Biochemist: How does a binder grip a site that mixes exposed strand backbone, greasy side chains and charges, when polar groups must give up water to pair? Our target is an Immunity protein 35 domain-containing protein from Actinomycetes.

Target: MGEPAIIVQTHEELSALIDRVSTRSATQPYPSLVEVSIAEDPYGFPTVNAGIGAEKGYVRISGMDELRATQGTPDATGVRVYDFQGHETLIPASYEVPLDTVRAVLAAYLDHGGLIPADFPHLREVTEA

Starting minibinder: QKLIIYVYSSGSRPSKIQSPEVYAMKFERVAEYIKSPRNREIFKKLLKELFELLERLKKTEDEKEFMEIFEEIYEVIEELSDLAKRIFPKFHLF

Modelled complex:
């Protein structure tokens, strides 16, 4: 059982970690979902979760007064399943984007110190039951 | 800037998705947003109870007592979550 917390400081380290998770996800019944935080403030808001599949993934951002997620195909219906600590986590299929989009969102999170601009491409406010 | 990324083992399945320590730490951050002194006092009292239960959990060696304390911890977490949602209607802890 490996250490769950991994520190990345550069886009190269981030991309390499995403690649490792993506490769592992390809060998699992469902792709992995990871939690992302700023090391200096790991329990602050917003909370960022990223699903990292072999070819697709998603990013979900939640906090005191926001809920945003990546938006791929607007007319996609149904759900996708991700693995979070051995639990099946359902997300709307519309959240899924190409993995390169997930890389871009997480790179922006790194660059902006844990803040992702309100007008970041592919991210939209969403409503969940 | 440094990111911490939590990657969990695919074969692991804890009984609760988030550890009670993570809840406690995040609720400490929620308390910083509460403007009402009365609401903040009520919230902090529950949060103190949570931390006290976590300390008891670390010290217990009896399996039955451990499970009882664990269940009580998640009851307090639910109370904190309910109060936070009442104070911040658009709040999403995770």
């Amino acid at each position: 059982m490996g250490e769950p917390a991994i520190i990345v400081q550069t886009h190269e380290e981030l991309s390499a970690l995403i690649d490792r998770v993506s490769t592992r996800s390809a060998t699992q019944p469902y792709p992995s979902l990871v939690e992302v935080s700023i090391a200096e403030d790991p329990y602050g808001f917003p909370t960022v979760n990223a699903g990292i599949g072999a070819e697709k993934g998603y990013v979900r951002i939640s906090g005191m007064d926001e809920l945003r997620a990546t938006q791929g195909t607007p007319d996609a219906t149904g759900v996708r399943v991700y693995d979070f600590q051995g639990h099946e986590t359902l997300i709307p299929a519309s959240y899924e984007v190409p993995l390169d989009t997930v890389r871009a969102v997480l790179a922006a999170y790194l660059d902006h110190g844990g803040l992702i601009p309100a007008d970041f491409p592919h991210l939209r406010e969403v409503t969940e039951a | 800037q440094k990111l911490i990324i939590y990657v969990y083992s695919s074969g692991s399945r804890p009984s609760k998705i988030q550890s009670p320590e993570v809840y406690a730490m995040k609720f400490e951050r929620v308390a910083e947003y509460i403007k009402s002194p009365r609401n903040r006092e009520i919230f902090k009292k529950l949060l103190k109870e949570l931390f006290e239960l976590l300390e008891r959990l670390k010290k217990t060696e009896d399996e039955k007592e451990f499970m009882e304390i664990f269940e009580e911890i998640y009851e307090v977490i639910e109370e904190l979550s309910d109060l936070a949602k009442r104070i911040f209607p658009k709040f999403h802890l995770f």

Structural biologist: Every structure and binding effect here is computed, not measured. Each step edits the template, the best binder so far.

Biochemist: Binder Gln1 touches target Gly113, Met25 touches target Tyr43, and Asn39 has no steady partner. Suppose Gln1His, Met25Lys and Asn39Leu are introduced. What happens to binding?

Structural biologist: It is predicted to weaken. His1 and Lys25 keep the same partners and Leu39 gains none, so contacts don't explain it.

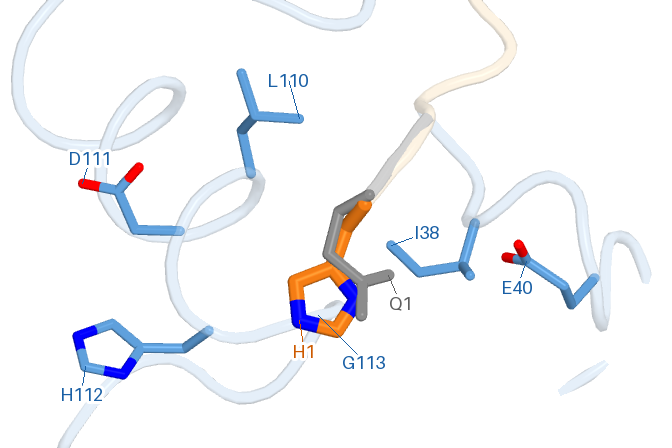
Gln1His near target Gly113, with the old side chain gray, the new orange and target residues blue. These views use one predicted model apiece and draw its polar contacts as dashes; the discussion ignores those that don't recur across predictions.

Biochemist: Binder Ile5 rests against target Leu17, Val34 and Val36, while Tyr8 hydrogen-bonds to target Glu35. Would Ile5Met and Tyr8Phe, with Gln1Met, disrupt binding?

Structural biologist: No, predicted binding looks undisturbed, and the template stays. Phe8 loses the hydrogen bond and Met5 loses target Val34, but Phe8 picks up Val34 and Met1 adds target Ile38, perhaps compensating.

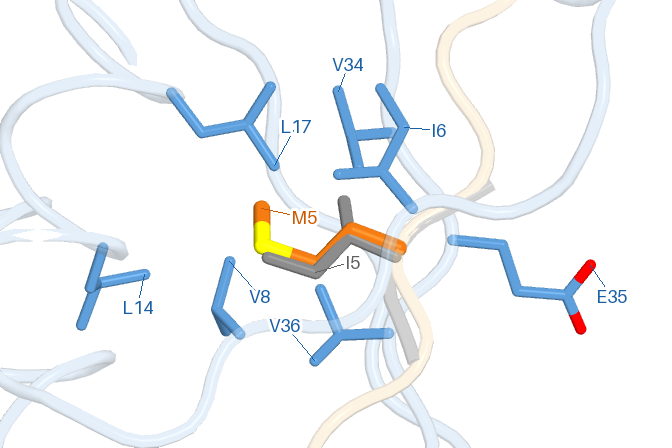
Ile5Met among target Leu17, Val34 and Val36.

Biochemist: Binder Leu93 contacts target Phe45 and Thr47. Tell me what Leu93Trp with Ile5Tyr does to affinity.

Structural biologist: Lowers it, by prediction. Both new rings only graze the target, and position 5 loses its backbone bond to target Ile6. They may be too bulky.

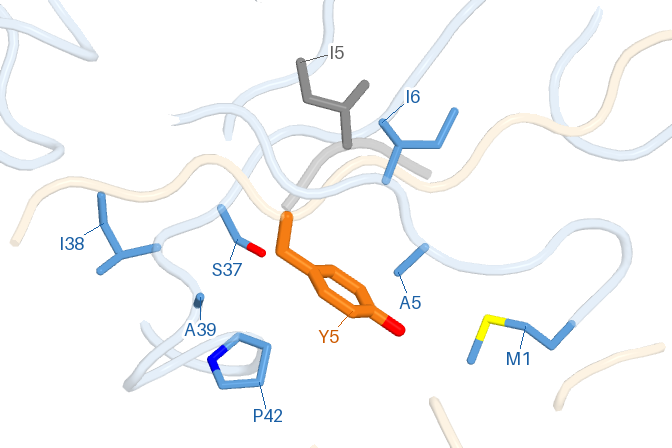
Ile5Tyr near target Ile6 and Ser37.

Biochemist: Binder Phe88 touches target Met64, and His92 meets target Ser62, Gly63 and Leu67. Suppose we introduce Phe88Met and His92Thr?

Structural biologist: Modelled binding weakens. Neither replacement holds a steady contact, suggesting a loosened binder tail.

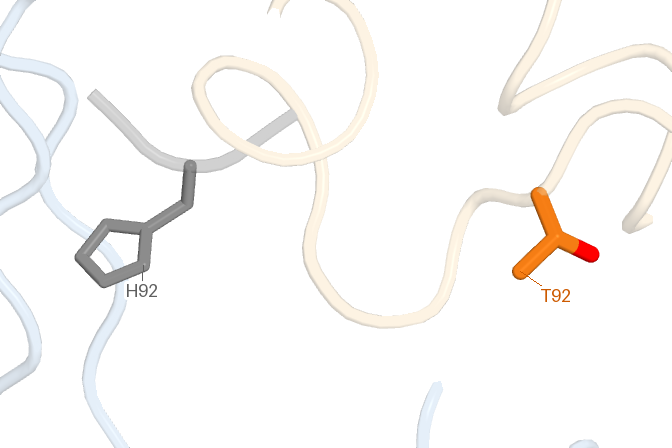
His92Thr, with the old binder laid onto the new pose and no target residue close enough to draw.

Biochemist: Binder Lys2 lies against target Ile7 and Gln9 and pairs backbones with Ala39. Would Lys2Phe, with Leu93Tyr in the tail, disrupt binding?

Structural biologist: Yes, predicted binding suffers. Tyr93 hydrogen-bonds to target Glu35 while binder Tyr8 loses that bond, possibly through competition. Phe2 also loses the backbone pairing.

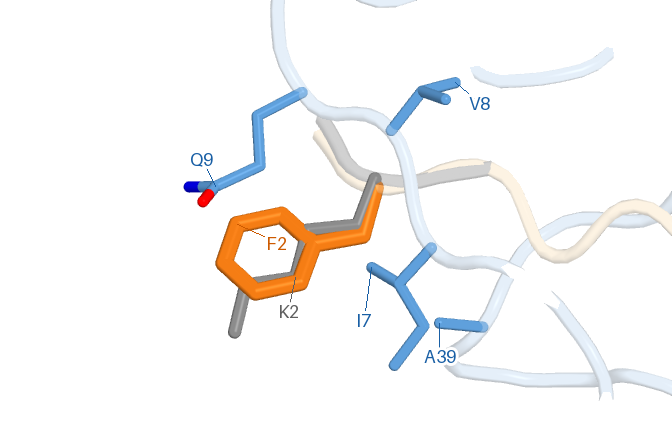
Lys2Phe beside target Ile7, Gln9 and Ala39.

Biochemist: Binder Val7 touches target Val21 and Val34. What does Val7Tyr, with Met25Val in the first helix, do to affinity?

Structural biologist: Lowers it, in the model. Tyr7 adds target Ile6 and Ser32, but Tyr8 loses target Glu35 and Val25 loses target Tyr43, which may outweigh that.

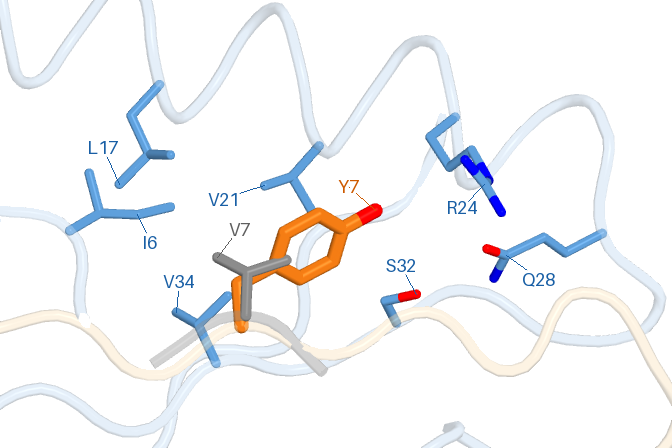
Val7Tyr among target Ile6, Val21, Ser32 and Val34.

Biochemist: Binder Ser12 pairs backbones with target Gly86, and Lys26 hydrogen-bonds to target Gly44 and Thr47. Suppose Ser12Asp, Lys26Met and Lys2Arg go in?

Structural biologist: Predicted binding falls sharply, with no reliable placement of the binder. Methionine cannot make lysine's hydrogen bonds, though any of these edits could be responsible.

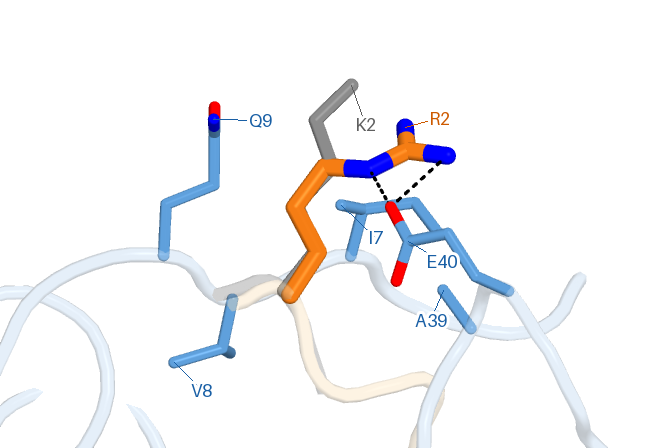
Lys2Arg near target Gln9, Ala39 and Glu40.

Biochemist: Binder Tyr33 leans on target Met64, as Met25 does on target Tyr43. Would Met25His and Tyr33Leu disrupt binding?

Structural biologist: Yes, it is expected to weaken. Both keep their partners, so the cause is unclear, although binder Tyr8 and Arg29 lose some packing.

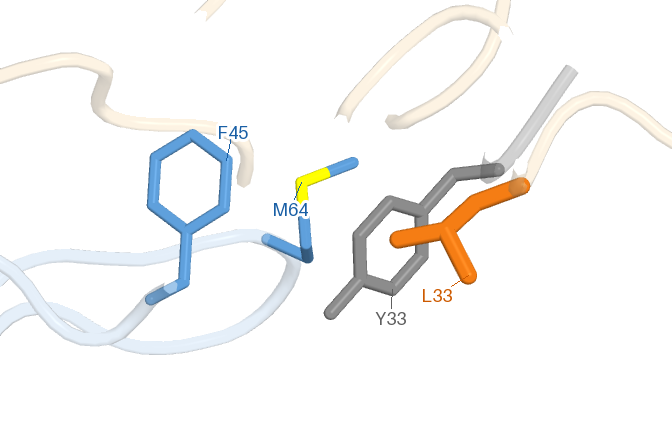
Tyr33Leu beside target Phe45 and Met64.

Biochemist: Binder Tyr6 pairs backbones with target Glu35, Val7 meets the target valines, and Tyr23 has no steady partner. Tell me what Tyr6Phe, Val7Asp and Tyr23Lys do to affinity.

Structural biologist: They lower predicted affinity greatly. No trustworthy pose emerges, so contacts cannot assign the blame.

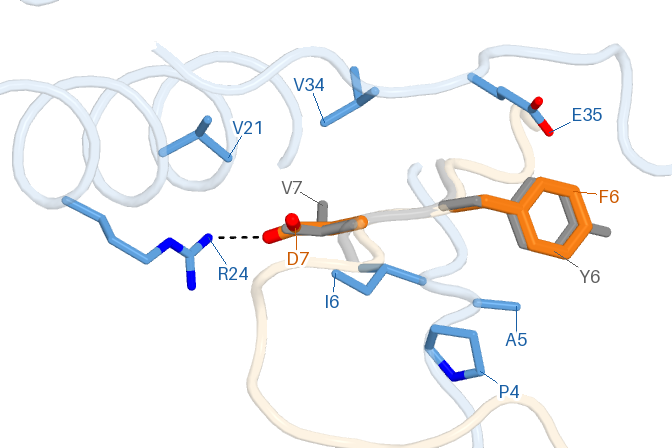
Val7Asp and Tyr6Phe near target Val21, Arg24, Val34 and Glu35.

Biochemist: Suppose Met25Gln and Tyr33Met replace the residues touching target Tyr43 and Met64. What happens?

Structural biologist: Computed binding weakens drastically, leaving the pose uncertain. Poorer packing along the helix is one possible cause.

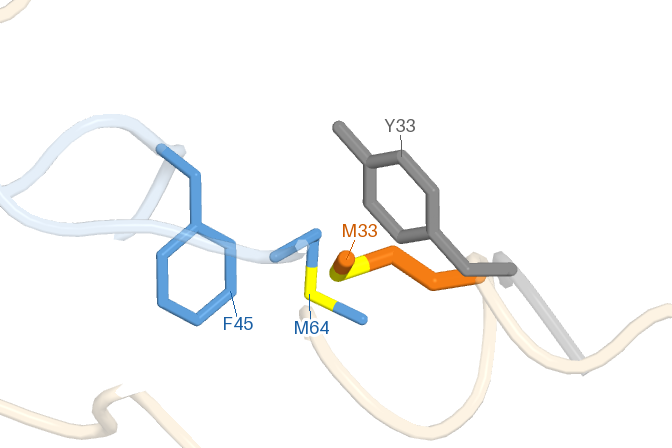
Tyr33Met laid onto the earlier design's pose, near target Phe45 and Met64.

Biochemist: Binder Val30 touches target Phe45 and shares Met64 with binder Tyr33. Would Val30Ile and Tyr33Arg disrupt binding?

Structural biologist: Yes, modelled binding declines. Both retain their partners while distant contacts shift. This greasy patch may disfavor extra bulk or charge.

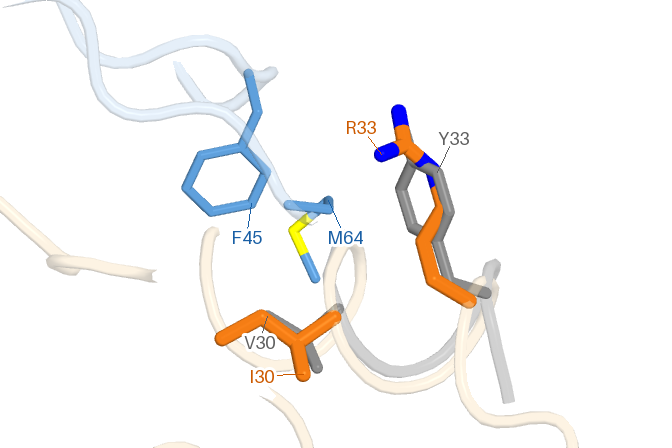
Val30Ile and Tyr33Arg beside target Phe45 and Met64.

Biochemist: Binder Pro14 contacts target Gln85 and His87. Tell me what Pro14Glu with Met25Lys does to affinity.

Structural biologist: Raises it, by prediction, and both edits enter the template. Glu14 just brushes target Gly2 and Pro4, Lys25 keeps target Tyr43, and Tyr8 gains a backbone bond to target Leu33. Removing proline may let the neighboring loop resettle. Met25Lys also appears in a losing step, but neither edit is isolated.

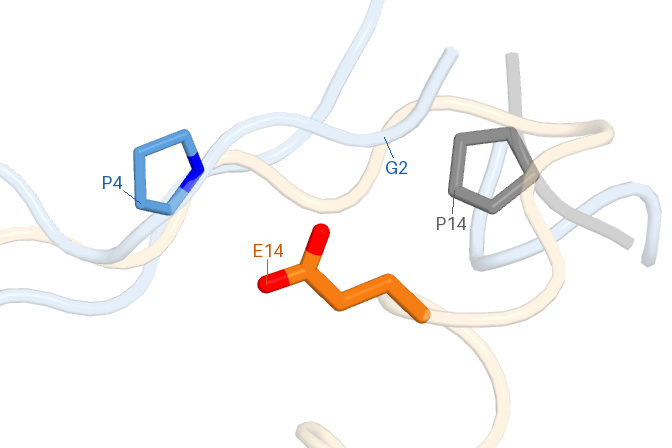
Pro14Glu near target Gly2 and Pro4, with the old binder laid onto the new pose.

Biochemist: Binder Val7 still meets the target valines, and Phe94 skims target Arg60. Suppose we introduce Val7Leu and Phe94Gln?

Structural biologist: Binding is predicted to weaken. Leu7 trades target Val21 for Ile6, and Gln94 reaches target Phe84. Binder Tyr8 loses its new backbone bond, perhaps because the strand shifts.

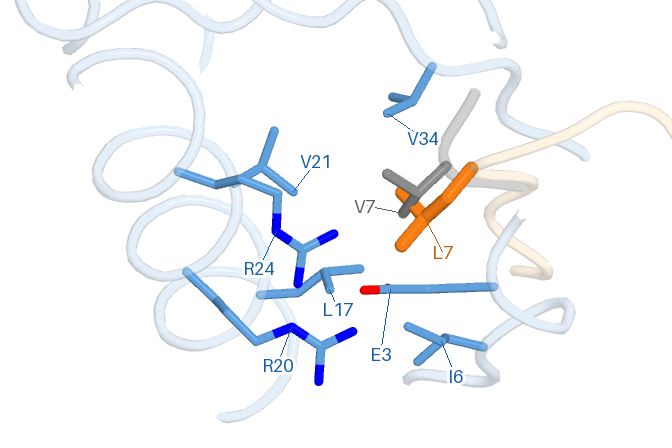
Val7Leu among target Ile6, Val21 and Val34.

Biochemist: Would Val7Asp at that same spot disrupt binding, alongside Gly11Lys, where glycine has no steady partner?

Structural biologist: No, it enhances predicted binding, and both edits join the template. Asp7 forms a salt bridge with target Arg24, Tyr8 pairs backbones with target Gln85, and Lys11 holds no steady contact. The charge pair plausibly helps, but Val7Asp also features in a severe loss, so context seems to matter.

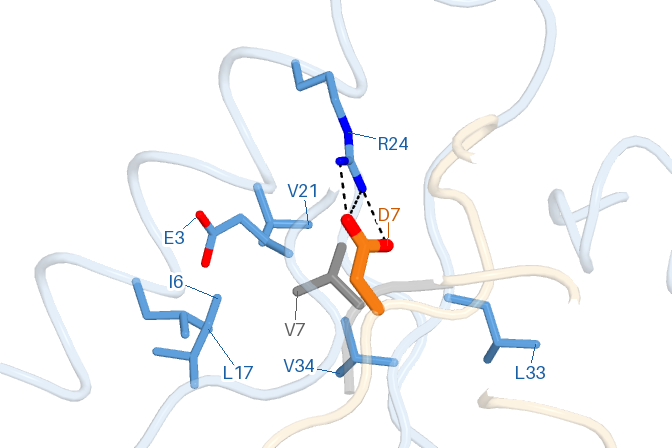
Val7Asp near target Val21, Arg24 and Val34.

Biochemist: Binder Ser9 hydrogen-bonds to the backbone of target Leu33 and Asp83, Ser19 grazes target Gln85, and Phe91 touches target Phe45 and Met64. What do Ser9Asn, Ser19Ile and Phe91Tyr do to affinity?

Structural biologist: Lower it, in the model. Asn9 bonds instead to target Gln28 and Ser32, Ile19 meets target Gln85, and Tyr91 bonds to target Thr47 but loses its backbone pairing with Met64. The lost bonds to backbone may be worth more.

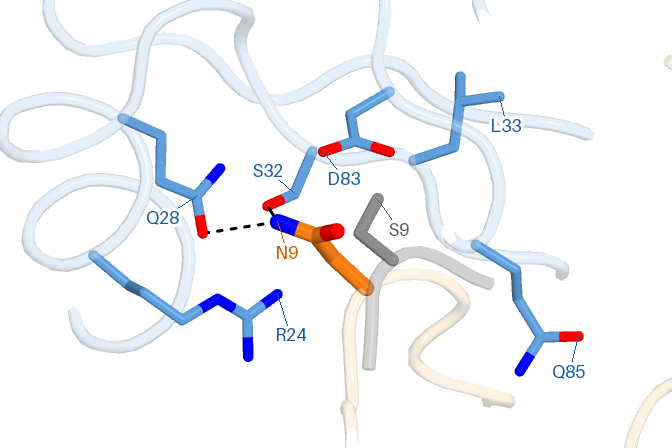
Ser9Asn among target Gln28, Ser32, Leu33 and Asp83.

Biochemist: Binder Ser10 and Lys16 hardly reach target Gln85, while Phe88 touches target Met64. Suppose Ser10Ile, Lys16Arg and Phe88Leu go in?

Structural biologist: Binding is expected to improve, and this becomes the template. Ile10 lies against target Gly2 and Glu3, and both its backbone and Arg16 hydrogen-bond to target Gln85. Those gains may outweigh Leu88 losing contact.

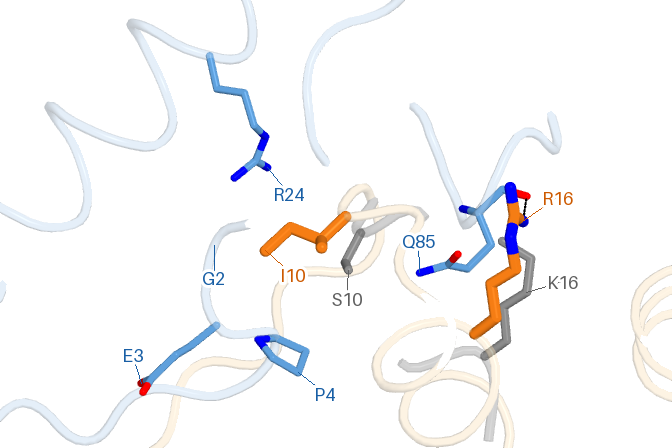
Ser10Ile and Lys16Arg near target Gly2, Glu3 and Gln85.

Biochemist: Which design is best overall?

Structural biologist: This one, predicted to bind far better than the start, with a confidently modelled interface. It carries Val7Asp, Ser10Ile, Gly11Lys, Pro14Glu, Lys16Arg, Met25Lys and Phe88Leu: QKLIIYDYSIKSRESRIQSPEVYAKKFERVAEYIKSPRNREIFKKLLKELFELLERLKKTEDEKEFMEIFEEIYEVIEELSDLAKRILPKFHLF

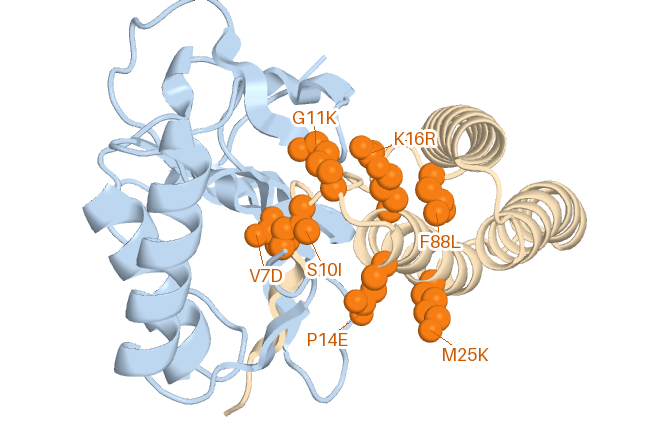
The final complex, target pale blue and binder pale orange, with changed side chains as orange spheres.

Biochemist: So what does this target want?

Structural biologist: The predictions favor binder residues 2 to 8 pairing with the target's backbone, replacing its bonds to water. Aliphatic Leu3 and Ile5 cover the greasy surface around target Val36, and Tyr8 offers a hydroxyl to target Glu35. Nearby, they favor complementary polar groups: Asp7 facing target Arg24, Lys11 facing target Asp83, a small Ser9, and hydrogen-bond partners for target Gln85.

Along the binder helix, they favor Lys26 and Arg29 opposite target Glu35 and Asp41, with Val30 and Tyr33 covering target Phe45 and Met64. In the tail, aromatic Phe91 shares that patch, and His92 holds target Ser62 and Gly63.

They lean against aromatic rings at binder positions 2, 5, 7 and 93, against replacing Lys26, Tyr33 or His92, and against trading backbone bonds for extra packing. Because the edits come in groups, each preference remains an inference.